Substitutions in a minibinder against a phage gp6-like connector protein

The target was the phage gp6-like head-tail connector protein from Alphaproteobacteria.

Target sequence: MSLEILEPPVGEPVSLTEVRTYLRIGTQGEDDLLALFVTAAREMFETRTGRALVSRRVRQNFLGPLQPGFLLPAASPVSLIYGVRQLLADGSSRAADPGLITLMDGKFKLQRDASDLSVDYQAGFASVAQIPQAYRLAILEEVGQALIRRDAEAVVAASQALKSGAFGQVRL

Starting binder sequence: MSEKERFFEEVMAEAREVLDPDGARAMEEAARYVFGFAGPEPEERFREGFQRYFRRMREERERRRAAA

Computed backbone of the complex, before any changes:
């Protein structure tokens, strides 16, 4: 993957209140764990779909010969291009001509033949209100699946402890 | 057809009926994400979550029609 996160996202696509409501959890006692699961679910979703749910700054390299037309951002939607650099054979880089890559409908448009470009850009939705509800529902379900996996792992660990003769560590 | 595939098709049929094209596309991506990876069958709460969401969208559509 040629995508690098330069500035990480701040915040999450769903609140812990929404998570607790969705999963019918009545207390806040596991909120620290739920927060970790929300972050993991968001990162997994973003990695597998390319949809950046929370806005962040990234760098993407487009190596080899490039012809005018659309270049596909690995993280979408794109809201701003910070800069475009030409990667050189000696390992250095230089700023590309202004306007070489423009932003069109959340995607990159390359205006002329080029090669070996590095693009810094802002990817993701600017606010929670802009995030499609279907994506947020997928995150909520992934958090629920993470809880199922955690519970299943605890049962396996308790069974293994009982087989080894360990007592009183886990109550099933 | 598996239970997982049948549920996916039911979700998509309802999404096309209730949501606009952009909303239905987002629902397809989300559903494929949840169902398209090797993993456990979705929990009943996930089915209820979609049903609740679609019910809300139908109610919103009916309110807009009544207000017009």
């Amino acid at each position: 993957m040629s995508l690098e996160i330069l500035e990480p996202p701040v915040g999450e696509p769903v609140s812990l209140t929404e998570v607790r409501t969705y999963l019918r959890i009545g207390t806040q006692g596991e909120d620290d764990l739920l927060a970790l699961f929300v972050t993991a679910a968001r990162e997994m979703f973003e990695t597998r779909t390319g949809r950046a749910l929370v806005s962040r700054r990234v760098r993407q390299n487009f190596l080899g010969p490039l012809q005018p037309g659309f270049l596909l951002p690995a993280a979408s939607p794109v809201s701003l291009i910070y800069g475009v650099r030409q990667l050189l054979a000696d390992g250095s880089s230089r700023a590309a001509d202004p306007g070489l890559i423009t932003l069109m409908d959340g995607k990159f448009k390359l205006q002329r033949d080029a090669s070996d470009l590095s693009v810094d850009y802002q990817a993701g939705f600017a606010s929670v209100a802009q995030i499609p509800q279907a994506y947020r529902l997928a995150i909520l379900e992934e958090v629920g699946q993470a809880l199922i996996r955690r519970d299943a792992e605890a049962v396996v660990a308790a069974s293994q402890a009982l087989k080894s003769g360990a007592f009183g560590q886990v109550r099933l | 057809m598996s239970e997982k595939e049948r549920f996916f098709e039911e979700v998509m049929a309802e999404a096309r009926e209730v949501l606009d094209p952009d909303g239905a596309r987002a629902m397809e991506e989300a559903a494929r994400y949840v169902f398209g990876f090797a993993g456990p069958e979705p929990e009943e709460r996930f089915r209820e979550g979609f049903q609740r969401y679609f019910r809300r969208m139908r109610e919103e559509r009916e309110r807009r029609r009544a207000a017009a």

However plausible, the structures and binding effects described here were computed, not measured.

The starting binder served as the initial reference. The first design changed its valine 34 to phenylalanine and arginine 45 to histidine. Val34, in helix 2, had rested on target Ala138, while Arg45, in helix 3, lay against target Tyr22, Leu23 and Gly144 and formed a salt bridge with Glu141. The design scored below the reference and could not be placed reliably on the target. Histidine probably lacked the reach and charge for the bridge, though the bulky phenylalanine may also have interfered.

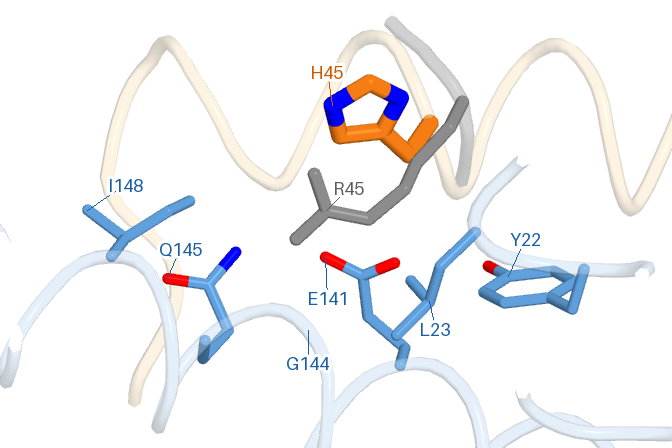
Arginine 45 (gray) to histidine (orange), overlaid on the reference pose, with target residues including Tyr22, Leu23 and Glu141 in blue. Here and below, any dashes link polar atoms that lie close in one sampled model; the discussion ignores those that don't recur across predictions.

The second design changed alanine 26 to serine in helix 2, where the methyl group had nestled against target Pro132 and Tyr135. This substitution was predicted to destabilize the complex. No dependable binding geometry emerged, but burying a hydroxyl in a largely nonpolar spot would plausibly carry a cost.

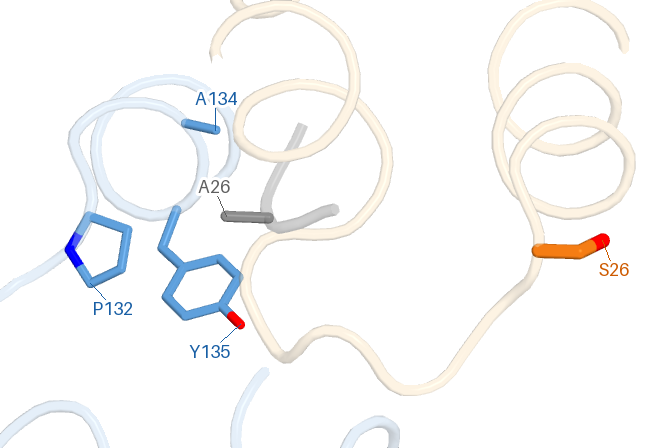
Alanine 26 to serine, overlaid on the reference pose beside target Pro132, Ala134 and Tyr135.

Next, tyrosine 33 to arginine was combined with glutamate 43 to leucine. From helix 2, Tyr33 had contacted target Met44, Phe45, Arg48 and Glu142 and hydrogen-bonded to the Phe45 backbone. Glu43, in a loop, had touched target Ile148. The pair scored below the reference, with an uncertain placement. Exchanging an aromatic ring for a positive charge near target Arg48 may have been unfavorable, although neither substitution was tested alone.

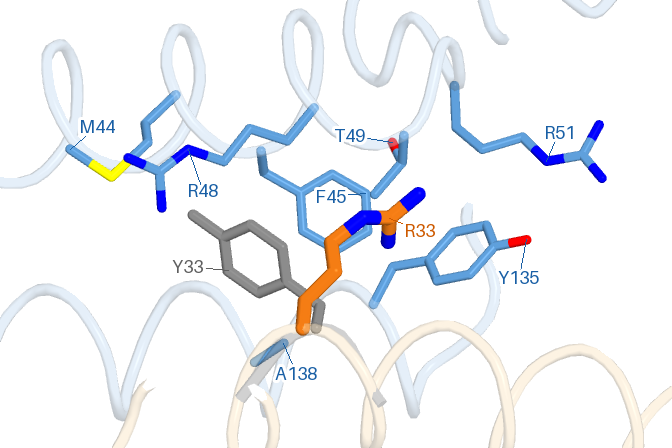
Tyrosine 33 to arginine, overlaid on the reference pose near target Met44, Phe45 and Arg48.

The fourth design changed the same tyrosine 33 to methionine, along with proline 42 to serine at a loop position that had only grazed target Gln145. Together they were predicted to destabilize the complex, and the binder's position was unresolved. Methionine is hydrophobic but offers neither a flat ring nor a hydroxyl, and losing proline may also have loosened the loop.

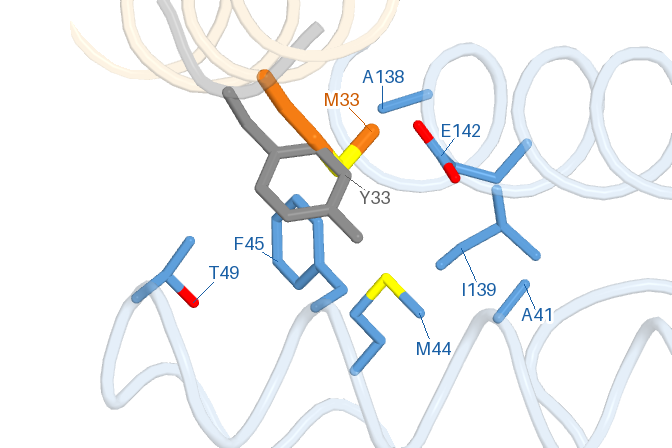
Tyrosine 33 to methionine, overlaid on the reference pose near target Met44, Phe45 and Glu142.

Proline 42 to tyrosine altered that lightly engaged loop position alone. The design scored about level with the reference and was not kept. Tyr42 lay against target Gln145 and Ile148, so the added contact brought no evident benefit, perhaps because it was offset by greater loop flexibility.

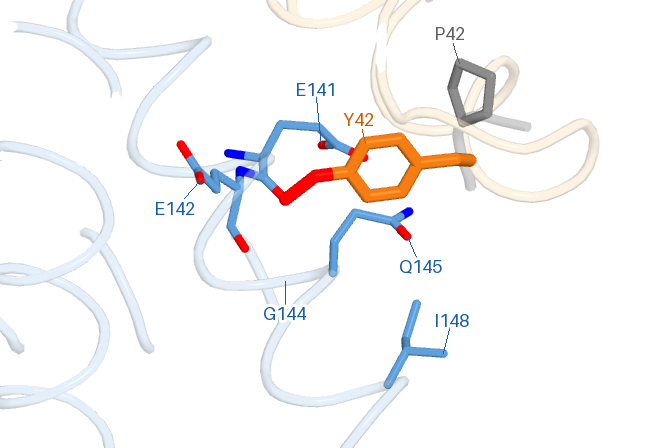
Proline 42 to tyrosine, with target Gln145 and Ile148.

The sixth design paired valine 34 to leucine with phenylalanine 50 to leucine. Val34 had touched target Ala138, and Phe50, in helix 3, had leaned on target Leu137. This design scored far above the reference and replaced it, carrying both substitutions forward. Leu34 reached target Glu141 as well as Ala138, whereas Leu50 only brushed Leu137. Leucine is longer than valine and better suited to a helix, which may explain the gain, but removing bulk at position 50 could also have helped.

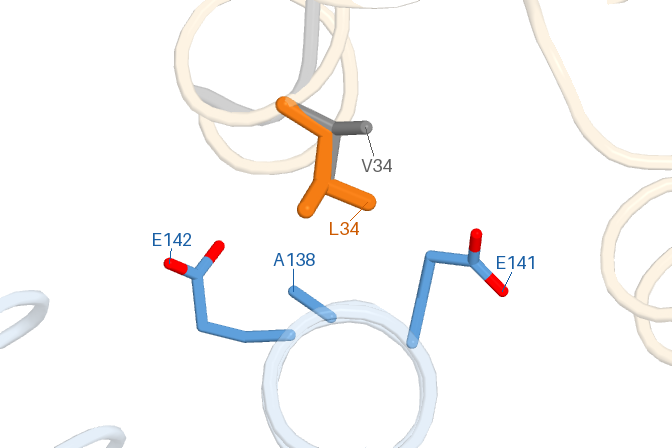
Valine 34 to leucine, with target Ala138, Glu141 and Glu142.

Leucine 34 to valine, a reversion, was then tried with phenylalanine 46 to histidine. Leu34 had spanned target Ala138 and Glu141, and Phe46, in helix 3, had covered target Leu137 and Glu141. The combination was predicted to destabilize the complex greatly. Val34 retained both neighbors, while His46 hydrogen-bonded to target Glu141 and Gln145 but left Leu137, which binder Tyr53 now touched. The polar bonds may have been a poor exchange for hydrophobic burial, with the shorter valine possibly adding to the loss.

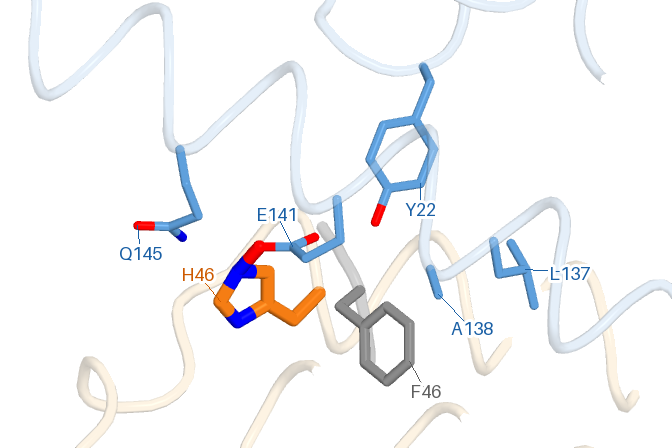
Phenylalanine 46 to histidine, with target Leu137, Glu141 and Gln145.

The eighth design changed phenylalanine 35 to arginine in helix 2, where the ring had made only glancing contact with target Glu141. Predicted stability was essentially unchanged, and the reference stood. Arg35 found no lasting partner. Elsewhere, binder Tyr33 and Phe37 gained contact with target Glu142, and binder Glu43 lost contact with Glu141. Position 35 seemed too peripheral to matter much.

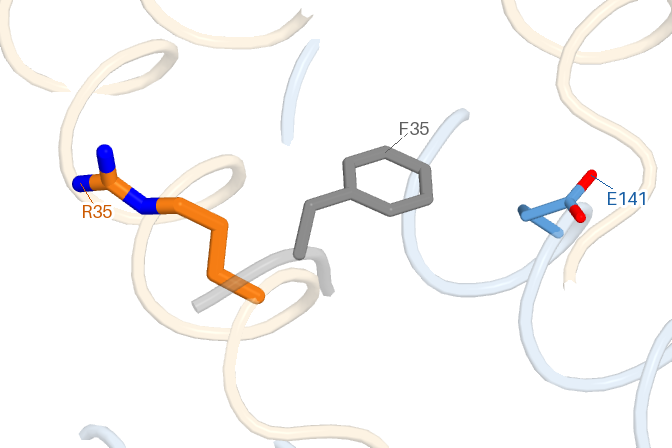
Phenylalanine 35 to arginine, with target Glu141.

Phenylalanine 46 to histidine returned alongside arginine 47 to phenylalanine. Unlike Phe46, seated on target Leu137 and Glu141, its helix 3 neighbor Arg47 had made no consistent contact. The result scored far below the reference. The binder shifted, bringing His46 against target Gln145 and Ile148 and drawing Arg45 off target Tyr22 and Leu23. Phe47 merely skimmed the surface, so a ring at the adjacent position apparently could not stand in for Phe46.

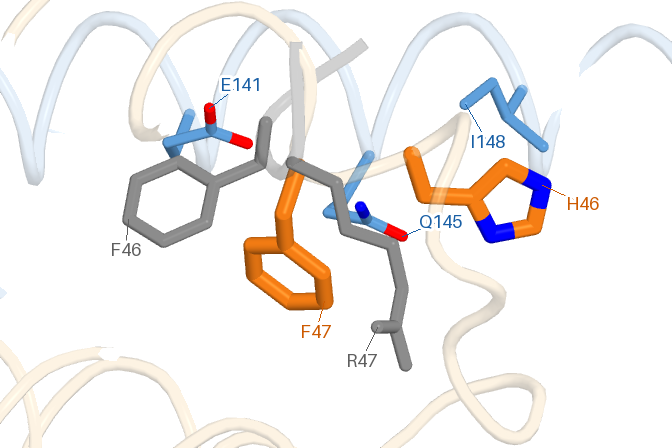
Phenylalanine 46 to histidine and arginine 47 to phenylalanine near target Glu141, Gln145 and Ile148, with the reference overlaid on the new pose.

The tenth design changed glycine 49 to alanine in helix 3, at a point of faint contact with target Leu137. It was predicted to stabilize the complex and became the reference. Ala49 lightly touched both Tyr22 and Leu137 of the target. Its methyl group probably steadied the helix while filling a little space between these hydrophobic side chains.

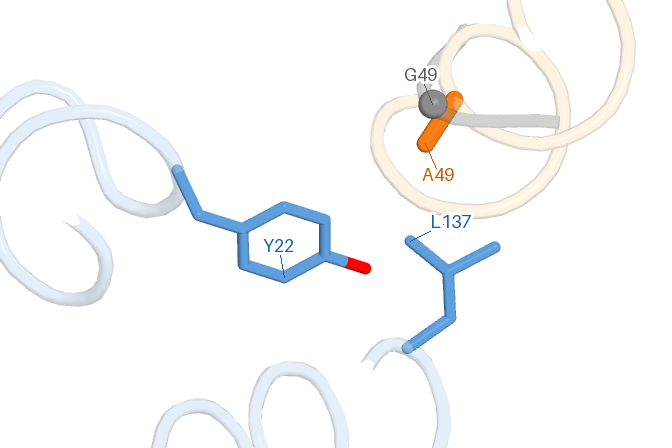
Glycine 49 to alanine, with target Tyr22 and Leu137.

Glutamate 29 to threonine came next, with proline 40 to histidine. Glu29, in helix 2, had formed a salt bridge with target Arg51 and a hydrogen bond with Tyr135, while the loop residue Pro40 rested on target Gln145. A large destabilization of the complex was predicted. In a shifted pose, Thr29 touched target Thr49 and Tyr135 without either polar bond, His40 had no regular partner, and binder Met27 and Arg45 lost packing. The carboxylate may have helped hold the binder in register, as may the rigid proline.

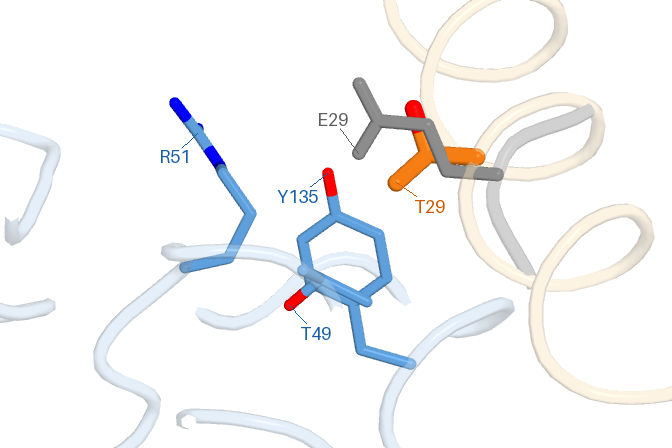
Glutamate 29 to threonine, with target Thr49, Arg51 and Tyr135.

The twelfth design changed phenylalanine 37 to arginine at a loop position with no persistent target contact. It scored on a par with the reference and was set aside. Arg37 formed a salt bridge with target Glu142, and binder Pro42 and Glu43 made new interactions with target Glu141. The bridge may have only just repaid the cost of stripping water from its charges.

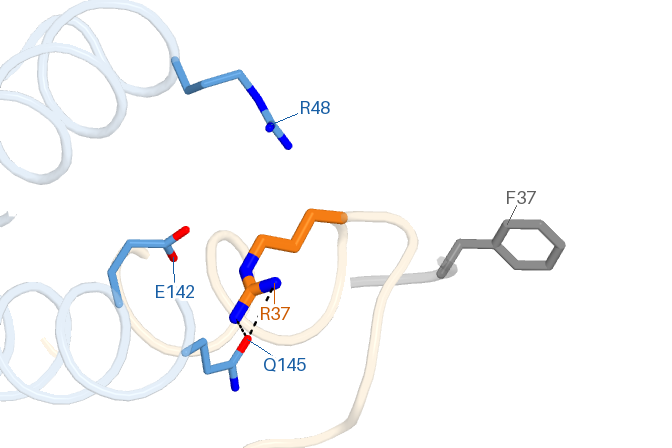
Phenylalanine 37 to arginine near target Arg48, Glu142 and Gln145, with the reference overlaid on the new pose.

Glutamate 43 to phenylalanine was then joined with tyrosine 53 to glutamate. In the reference, loop residue Glu43 lay against target Glu141, and Tyr53, in helix 3, against target Gln133. The design scored far below the reference. Phe43 made no sustained contact, and Glu53 scarcely reached Gln133. Losing the broad tyrosine ring and leaving a hydrophobic side chain without a target partner could each have contributed.

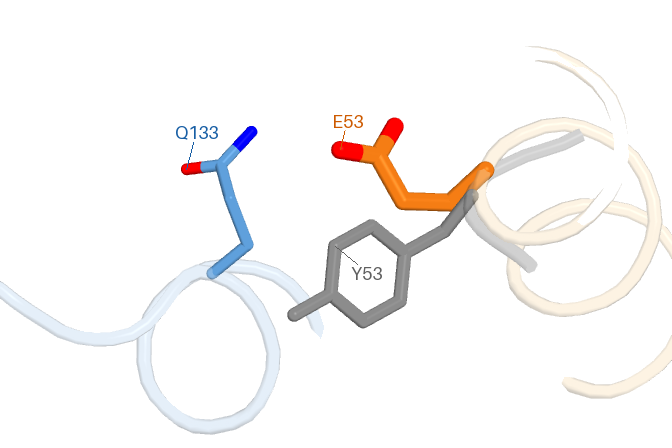
Tyrosine 53 to glutamate, with target Gln133.

The fourteenth design changed methionine 27 to tryptophan and arginine 45 to lysine. Met27, in helix 2, had touched target Ala134, while Arg45 linked target Tyr22 and Leu23 with Glu141 and Gly144. These substitutions were predicted to destabilize the complex markedly. Trp27 reached both Ala134 and Leu137 of the target. Lys45 kept Tyr22 and Leu23 but lost Gly144 and the Glu141 salt bridge, suggesting that charge alone could not replace arginine's shape, though tryptophan's bulk may have shared the blame.

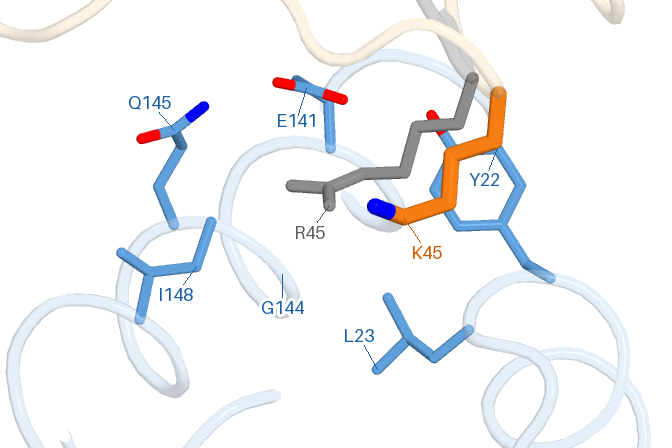
Arginine 45 to lysine, with target Tyr22, Leu23, Glu141 and Gly144.

Methionine 27 to leucine was next paired with phenylalanine 46 to histidine, altering the residues that met target Ala134 and target Leu137 and Glu141, respectively. The design scored far below the reference and yielded no trustworthy pose. Every design containing His46 had thus fared much worse, which pointed to a need for a nonpolar ring there, although histidine was never introduced alone.

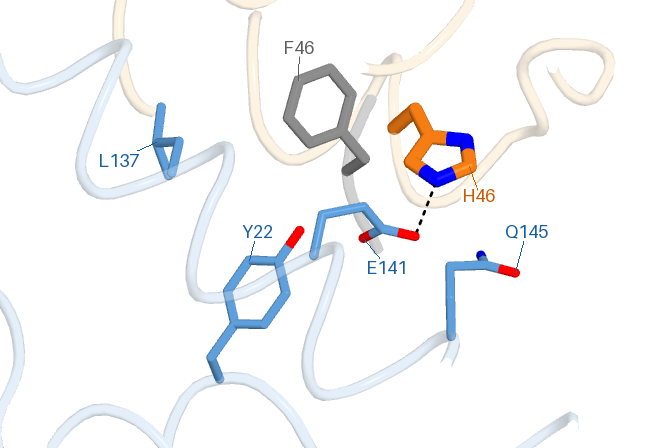
Phenylalanine 46 to histidine, with target Tyr22, Leu137, Glu141 and Gln145.

The sixteenth design changed tyrosine 53 to phenylalanine, removing the hydroxyl from the ring beside target Gln133. It was predicted to destabilize the complex. Phe53 still lay against Gln133, so the contacts did not explain the loss. The hydroxyl may simply have suited these polar surroundings.

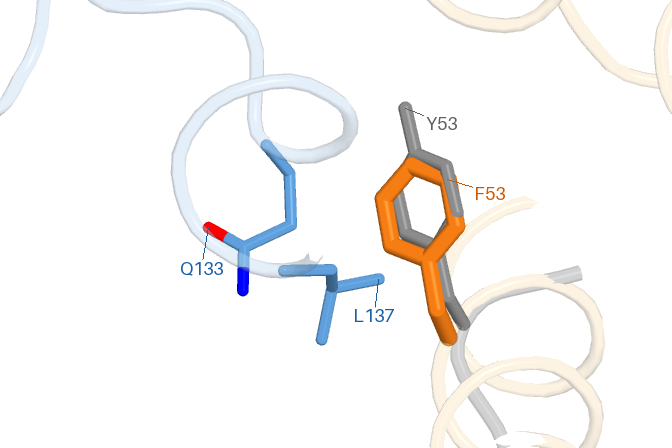
Tyrosine 53 to phenylalanine, with target Gln133 and Leu137.

Alanine 31 to leucine enlarged a helix 2 residue that had no regular contact with the target. The design scored above the reference and took its place. Leu31 also stayed clear of the target, leaving the gain unexplained by interface contacts. It may have improved packing within the binder and so supported the binding helices.

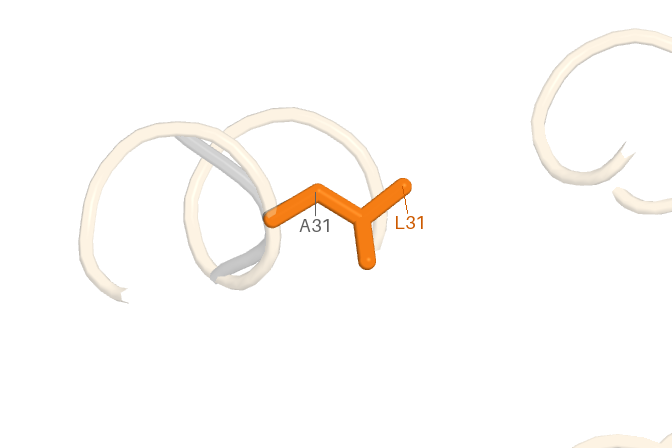
Alanine 31 to leucine, with no target residue near enough to be shown.

The eighteenth design changed glutamate 29 to leucine and glutamate 48 to aspartate. Glu29 had bonded to target Arg51 and Tyr135, and Glu48, in helix 3, had formed a salt bridge with target Arg24. The pair scored far below the reference, and its arrangement on the target was uncertain. Leucine cannot make glutamate's polar bonds, and aspartate may have been too short for Arg24, so both bridges were possibly lost.

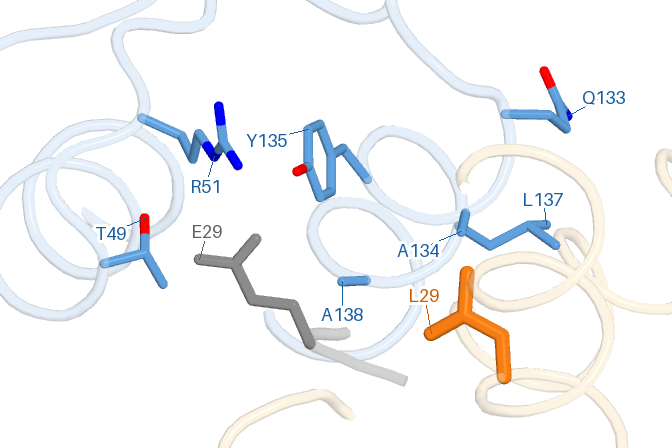
Glutamate 29 to leucine, overlaid on the reference pose near target Thr49, Arg51 and Tyr135.

The best design overall was the seventeenth, which combined alanine 31 to leucine, valine 34 to leucine, glycine 49 to alanine and phenylalanine 50 to leucine. It scored far above the starting binder, and its interface was predicted with confidence.

Final binder sequence: MSEKERFFEEVMAEAREVLDPDGARAMEEALRYLFGFAGPEPEERFREALQRYFRRMREERERRRAAA

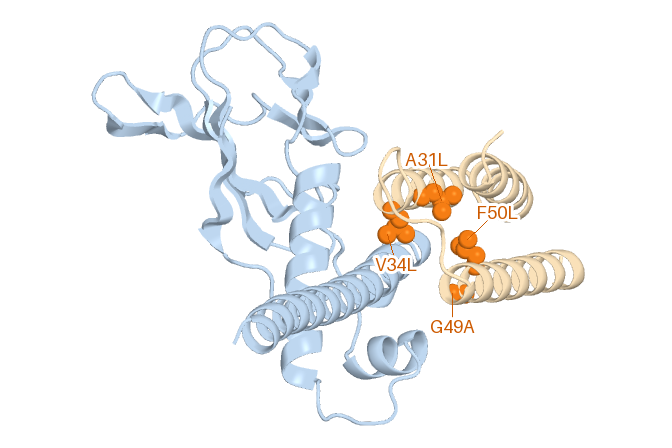
The whole final complex, with the target in pale blue, the binder in pale orange and the side chains that differ from the start as orange spheres.

Against this target, the predictions favored a binder that laid mostly nonpolar side chains from helices 2 and 3 along the target stretch from Pro132 to Glu141. On the binder, this meant small alanines at 26, 30 and 49, methionine at 27, phenylalanine at 46, and leucine at 34 together with leucine at 50, with Leu31 perhaps supporting the fold. Tyrosine was preferred at 33, against target Met44, Phe45 and Arg48, and at 53, against target Gln133. Long charged side chains completed the modelled interface, with binder Glu29, Arg45 and Glu48 pairing with target Arg51, Glu141 and Arg24, respectively.

The predictions disfavored serine at binder position 26 and phenylalanine at 53. On the less direct evidence of paired substitutions, they also argued against histidine at 46, removing either tyrosine ring, and shortening or neutralizing the salt-bridging residues. Arginine at 35 or 37 and tyrosine at 42 brought no predicted advantage, even where they added contacts.